# Nanobody substitutions against an AlpA family phage regulatory protein

Target, an AlpA family phage regulatory protein from Gammaproteobacteria (possibly a single domain): MTSTRLLRIKQVQQLTSLSKSYIYQLCNQNQFPKSIPLVKGGTAVAWVESEIFAFIESRIKARDEGEV

Starting nanobody, numbered sequentially along the chain, as is the target: QVQLQESGGGTVQPGGSLKLSCSAAPESSIKYYFMGWFRQAPGQEREFVAGIFGVLGGTYYADSVKGRFTISRDNAMNAVYLQMNSVKAEDTAVYYCAAAEVTIGFRPGEKPDYWGQGTQVTVSS

All structures and binding outcomes here are computed predictions, with no affinity measurements behind them.

## Phe53Leu/Arg107Tyr/Pro108Gly/Gly109Glu

In the starting nanobody, the first parent sequence, CDR2 Phe53 packs against target Phe53, Ala54 and Glu57. In CDR3, Arg107 forms a salt bridge with target Glu51, Pro108 touches target Ser50, and Gly109 has no stable contact.

The modelled interface deteriorates, and the candidate cannot be placed reliably. Losing an aromatic ring, a charge pair and proline's rigidity could each contribute.

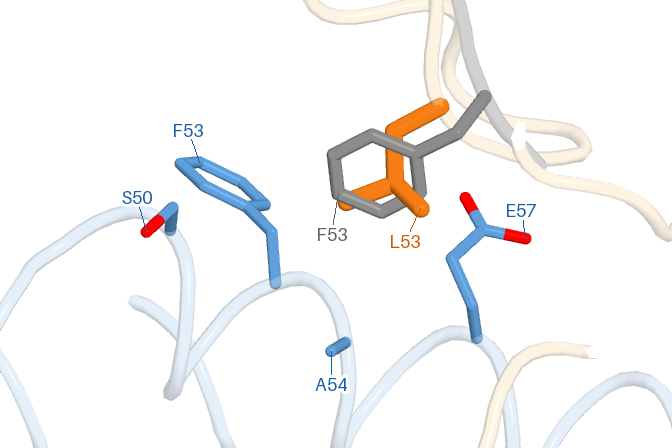
Phe53Leu beside target Ser50, Phe53, Ala54 and Glu57, with the old side chain gray, the new one orange and target residues blue. These views use one predicted model apiece and draw its polar contacts as dashes; the discussion ignores those that don't recur across predictions.

## Tyr32Pro/Tyr60Phe

Tyr32 in CDR1 lies against target Lys61 and Asp64, hydrogen bonding to the latter. Tyr60 in CDR2 rests on target Ser50.

This pair makes the modelled interface deteriorate sharply, leaving no dependable pose. Proline cannot donate a hydrogen bond and may distort CDR1, though the hydroxyl lost at 60 could also matter.

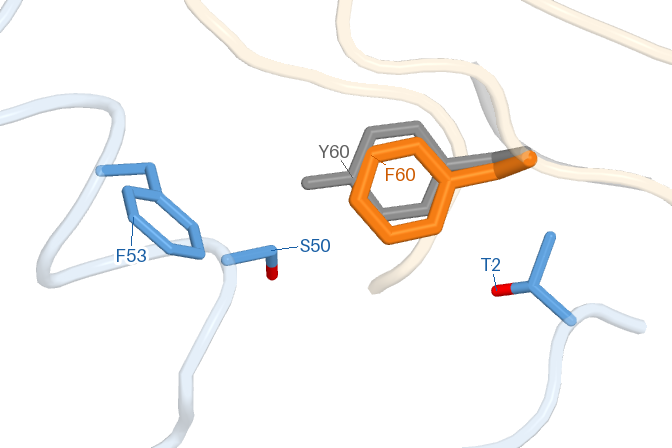
Tyr60Phe near target Thr2, Ser50 and Phe53, with the candidate overlaid on the parent's pose.

## Gly105Ser/Phe106Tyr

Both CDR3 residues only graze the target, Gly105 at Glu51 and Phe106 at Ser50, Glu51 and Ala54.

Here the modelled interface deteriorates, and the binding position becomes uncertain. Such light contacts do not explain the result.

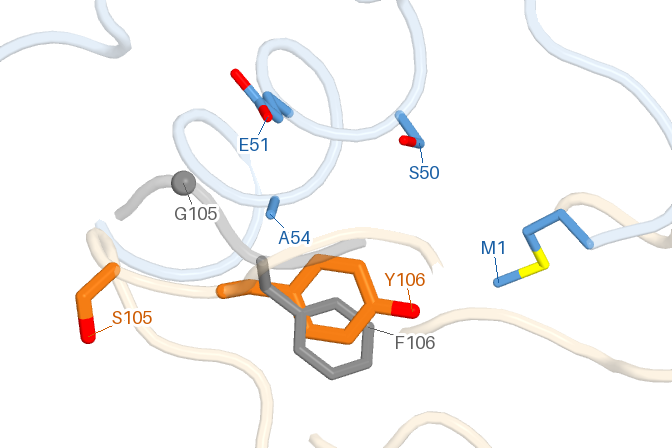
Gly105Ser/Phe106Tyr near target Ser50, Glu51 and Ala54.

## Phe34Leu/Ile104Phe

Phe34 in CDR1 has no persistent contact, while CDR3 Ile104 sits on the target loop formed by Gln31, Phe32 and Pro33.

The modelled interface deteriorates and no clear pose emerges. A ring may be too bulky at 104, or Phe34 may support the nanobody's own loops.

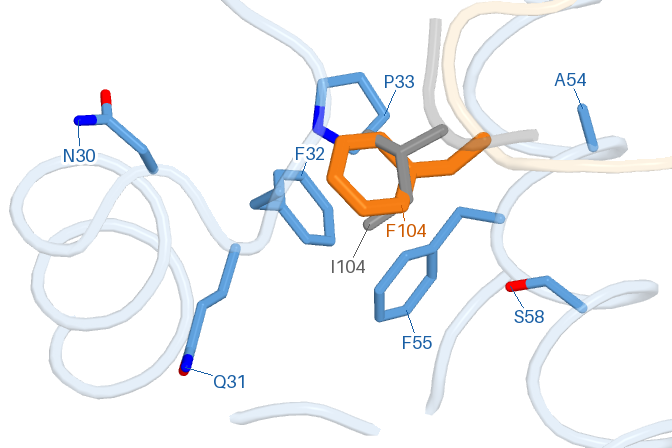
Ile104Phe beside target Gln31, Phe32 and Pro33.

## Phe53Ser/Gly105Leu/Phe106Asp/Gly109Ser

Nanobody Phe53 covers target Phe53, Ala54 and Glu57. Gly105 and Phe106 brush target Glu51, Phe106 also skims target Ser50 and Ala54, and Gly109 has no regular partner.

A large deterioration of the modelled interface follows, with no trustworthy placement. Serine probably leaves a hydrophobic patch uncovered, and Asp106 may be repelled by target Glu51.

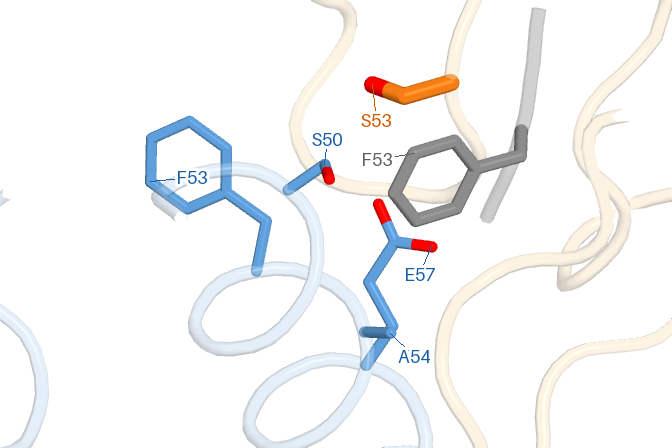
Phe53Ser beside target Phe53, Ala54 and Glu57.

## Gly58Pro/Pro108Tyr

Gly58 in CDR2 makes no lasting contact, and CDR3 Pro108 lies against target Ser50.

The modelled interface improves, and this candidate becomes the parent sequence. Pro58 meets target Phe53, while Tyr108 keeps the contact with target Ser50. Nanobody Phe53, Val55 and Leu56 add packing on target Ser50, Glu57 and Ile56, respectively, although Ile104 leaves target Pro33 and Arg107 stops packing against target Glu51. Proline plausibly stiffens CDR2 and adds nonpolar surface, but either substitution could supply the gain.

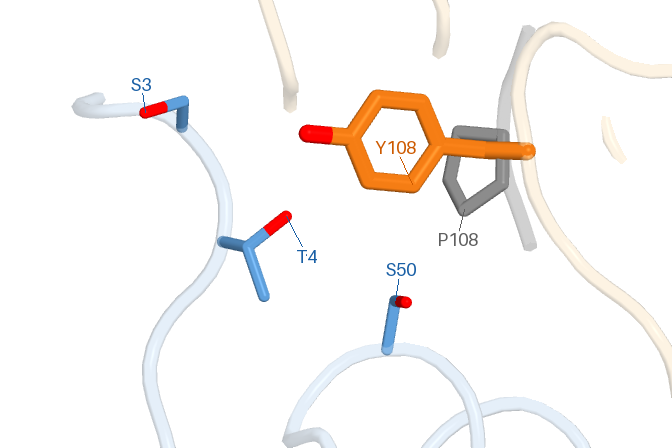
Pro108Tyr near target Ser3, Thr4 and Ser50.

## Gly54Ser/Leu56Phe

In CDR2, Gly54 and Leu56 both make backbone hydrogen bonds to target Glu57. Leu56 also packs against that residue and target Phe53, Ile56 and Ile60.

The modelled interface deteriorates severely, and the pose is unresolved. Larger side chains may disturb how this turn cups the target carboxylate.

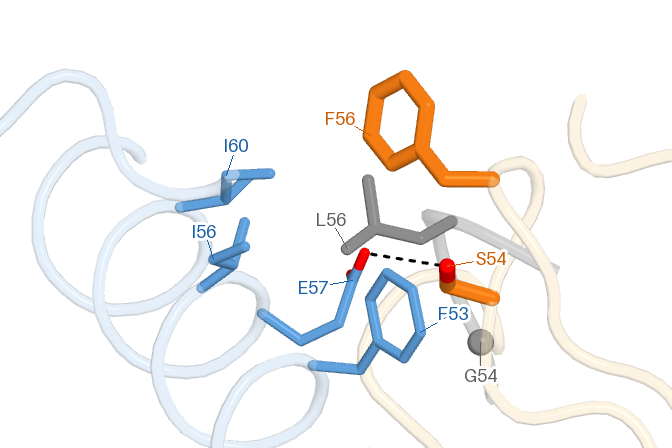
Gly54Ser/Leu56Phe beside target Phe53, Ile56, Glu57 and Ile60.

## Tyr32Ser/Gly57Leu

Nanobody Tyr32 packs along target Lys61 and hydrogen bonds to target Asp64. Gly57 in CDR2 just reaches target Glu57.

The result is a steep deterioration of the modelled interface, without a credible pose. Serine retains a hydroxyl but probably lacks tyrosine's reach, and leucine may strain the CDR2 turn.

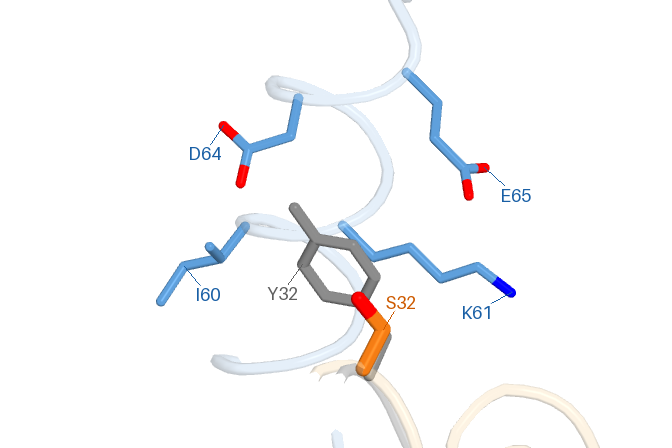
Tyr32Ser near target Lys61 and Asp64, with the candidate overlaid on the parent's pose.

## Tyr32Thr/Tyr60Gln/Phe106Lys/Tyr108Leu

Nanobody Tyr32 engages target Lys61 and Asp64, and Tyr60 now hydrogen bonds to target Glu49. Tyr60 and Tyr108 rest on target Ser50, and Phe106 on target Ala54.

With these four, the modelled interface deteriorates greatly and no placement is convincing. Removing four contacting rings likely costs too much packing, though their individual shares are unknown.

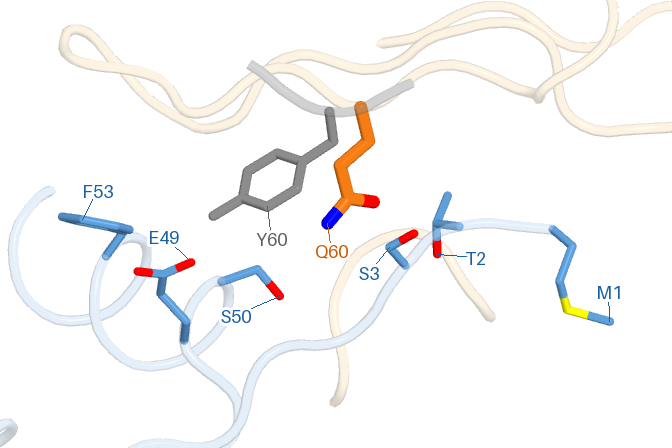
Tyr60Gln near target Glu49, Ser50 and Phe53.

## Gly54His/Tyr60Met

The backbone of nanobody Gly54 bonds to target Glu57, while Tyr60 bonds to target Glu49 and touches target Ser50.

The modelled interface deteriorates. His54 only grazes target Glu57, and Met60 packs against target Ser50 and Phe53 without bonding to Glu49. The extra nonpolar contact apparently cannot offset the lost hydrogen bonds.

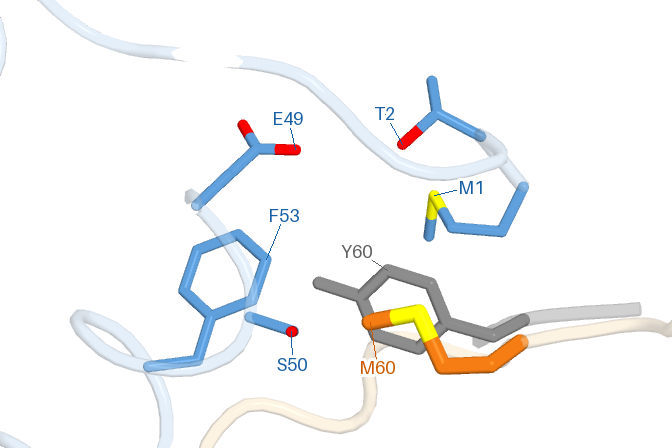
Tyr60Met near target Glu49, Ser50 and Phe53.

## Ser28Ile/Ser29Asn/Val102Ile/Glu110Leu

Ser28 and Ser29 in CDR1 and Glu110 in CDR3 lack stable contacts. Val102 in CDR3 sits against target Ala54 and Glu57.

The modelled interface improves greatly, making this the parent sequence, and the pose shifts. Ile102 keeps valine's contacts, adds target Ser58 and forms a backbone hydrogen bond to target Lys61. Leu110 skims target Met1, Ser50 and Ala54, while Ile28 and Asn29 have no regular partners.

New salt bridges join nanobody Lys31 to target Asp64 and nanobody Glu101 to target Lys61, and nanobody Gly57 gains a backbone bond to target Glu57. Leu56 loses packing on target Ile56 and Glu57, and Ile104 leaves target Phe32. Isoleucine may fill the helix surface better, and removing Glu110 may ease repulsion from this acidic face, but neither effect is isolated.

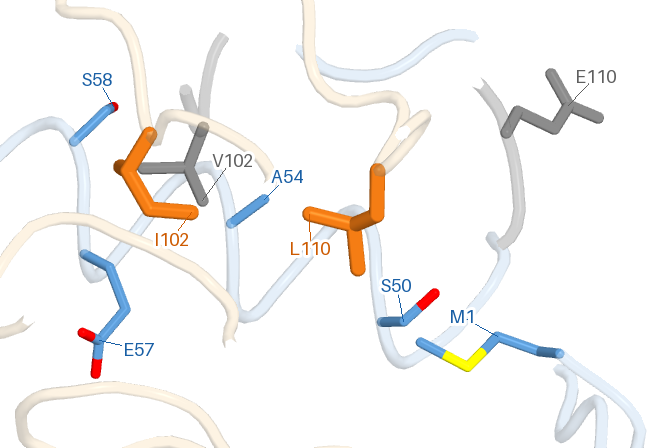
Val102Ile/Glu110Leu beside target Met1, Ser50, Ala54, Glu57 and Ser58.

## Ile102Phe/Thr103Val/Ile104Arg/Phe106Tyr

In the shifted CDR3, Ile102 contacts target Ala54, Glu57, Ser58 and Lys61, and Thr103 brushes target Ser58. Ile104 lies on target Lys61, Ala62 and Glu65, and Phe106 on target Asn30 and Gln31.

This candidate's modelled interface deteriorates. Val103 packs on target Ser58 and Tyr106 spreads over the target's Gln31–Pro33 loop and adjacent helix. However, Phe102 loses target Ser58 and Lys61, and Arg104 finds no stable partner. Nanobody Val55 and Gly57 each lose an interaction with target Glu57, and Tyr108 leaves target Phe32. Bulk at 102 and 104 probably unseats the loop.

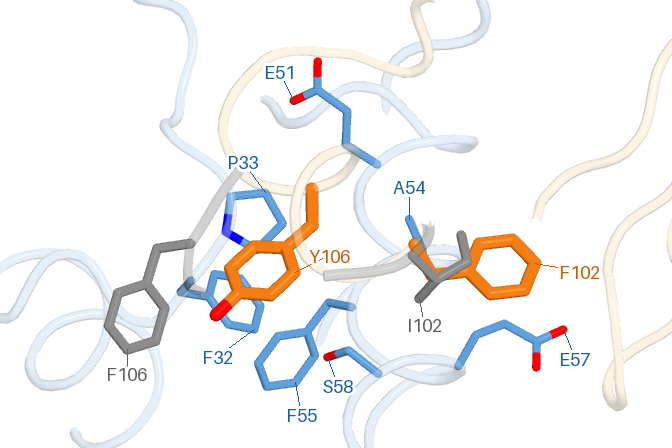
Ile102Phe/Phe106Tyr near target Phe32, Pro33, Ala54 and Ser58, with the parent overlaid on the new pose.

## Tyr32Glu/Ile102Thr

Nanobody Tyr32 holds target Lys61 and Asp64. Ile102 packs on target Ala54, Glu57 and Ser58, with a backbone bond to target Lys61.

The modelled interface deteriorates drastically, and the nanobody has no well-defined position. Glutamate may repel target Asp64, while threonine offers less nonpolar surface than isoleucine.

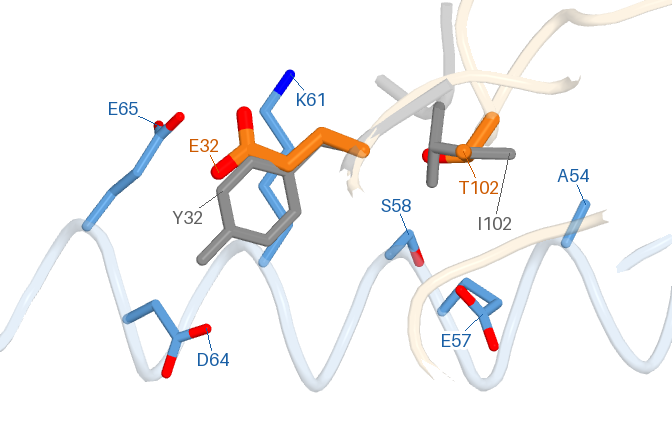
Tyr32Glu/Ile102Thr near target Ala54, Glu57, Lys61 and Asp64, with the candidate overlaid on the parent's pose.

## Ile104Val/Phe106Gly/Arg107Pro/Gly109Ser

In CDR3, Ile104 touches target Lys61, Ala62 and Glu65, and Phe106 touches target Asn30 and Gln31. Arg107 and Gly109 now make no steady contact.

These substitutions improve the modelled interface and are carried forward in the parent sequence. Val104 retains target Lys61 and Ala62, Gly106 and Pro107 have no stable partners, and Ser109 grazes target Glu51. Leu110 settles against target Ala54. The contacts explain little of the gain; glycine and proline may favor a better-fitting loop shape.

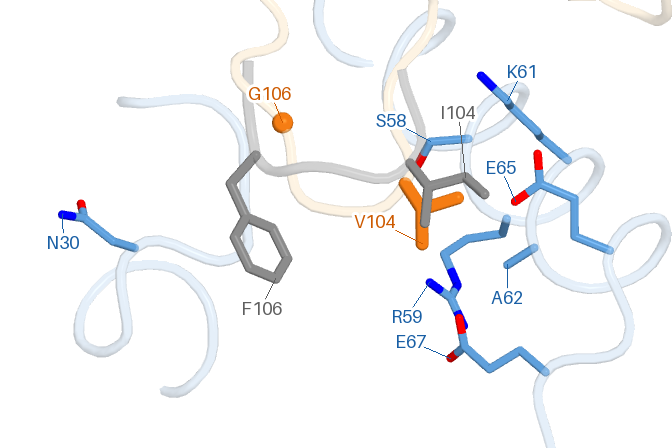
Ile104Val/Phe106Gly near target Asn30, Lys61, Ala62 and Glu65.

## Phe53Trp/Gly54Ser/Leu56Phe/Tyr108Phe

Nanobody Phe53 covers target Ser50, Phe53, Ala54 and Glu57. Gly54 brushes target Glu57, and Leu56 bonds to it while touching target Ile60. Tyr108 now lies on target Phe32, Pro33, Ala54 and Phe55.

The modelled interface deteriorates. Trp53 keeps the same partners, Phe108 adds target Glu51, and Ser54 and Phe56 make backbone bonds to target Glu57. Phe56 trades target Ile60 for Leu15, Phe53 and Ile56. Meanwhile, nanobody Val55 loses packing on target Glu57, Gly57 loses its bond there, and Tyr60 loses its bond to target Glu49. The bulkier CDR2 may displace these neighbors.

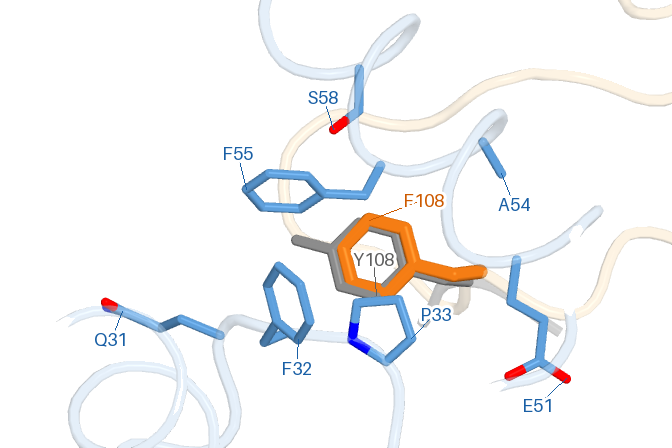
Tyr108Phe beside target Phe32, Pro33, Glu51, Ala54 and Phe55.

## Val55Ile/Leu56Gln/Val104Thr/Tyr108Glu

Nanobody Val55 and Leu56 bond through their backbones to target Glu57 and pack on target Ile60. Val104 touches target Lys61 and Ala62, and Tyr108 covers target Phe32, Pro33, Ala54 and Phe55.

The modelled interface deteriorates substantially. Ile55 preserves valine's contacts, Thr104 adds a backbone bond to target Arg59, and nanobody Phe34 and Phe48 reach target Met1. But Gln56 loses target Ile60, and Glu108 retains only target Ala54. Polar side chains on these two hydrophobic patches are the likeliest cause.

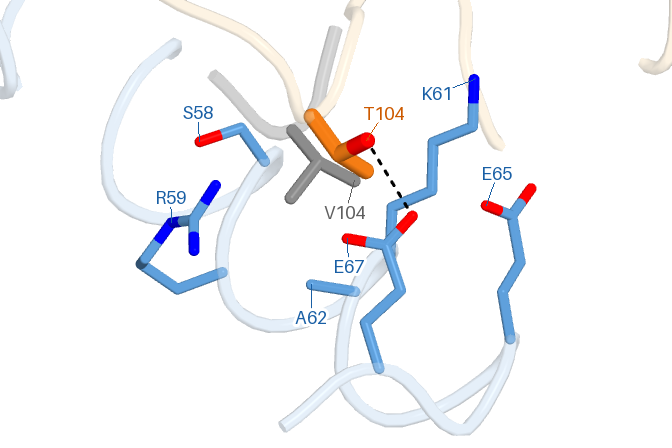
Val104Thr near target Arg59, Lys61 and Ala62.

## The resulting design and the target's preferences

The best design combines Gly58Pro/Pro108Tyr, Ser28Ile/Ser29Asn/Val102Ile/Glu110Leu and Ile104Val/Phe106Gly/Arg107Pro/Gly109Ser. Its modelled interface is confidently placed and greatly improved over the start.

Final sequence: QVQLQESGGGTVQPGGSLKLSCSAAPEINIKYYFMGWFRQAPGQEREFVAGIFGVLGPTYYADSVKGRFTISRDNAMNAVYLQMNSVKAEDTAVYYCAAAEITVGGPYSLKPDYWGQGTQVTVSS

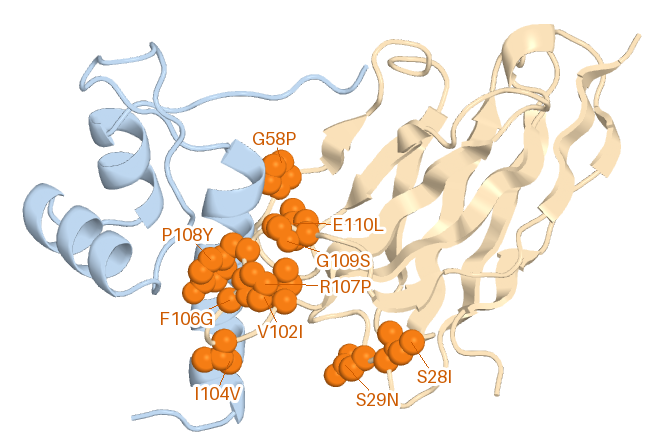
The final complex, with the target pale blue, the nanobody pale orange and side chains that differ from the start as orange spheres.

The predictions favor a binder that covers the target helix from Glu49 to Asp64. In CDR2, they favor phenylalanine at 53 and proline at 58 against target Phe53, with the backbone of Val55, Leu56 and Gly57 bonding to target Glu57 and the two aliphatic side chains covering target Ile60. In CDR3, they favor modest aliphatic residues at 102, 104 and 110 along the helix, and tyrosine at 108 over target Phe32, Pro33 and Phe55.

Polar contacts secure both ends: nanobody Tyr60 with target Glu49, Lys31 and Tyr32 with target Asp64, and Glu101 with target Lys61. Framework Phe48, Asp63 and Lys66 meet the target's N-terminus.

Because substitutions always come in groups, single-position preferences remain inferences. The predictions argue against replacing nanobody Tyr32, Phe53, Gly54 or Tyr60, adding bulk at 56, 102 or 104, and placing strongly polar side chains at 56 or 108.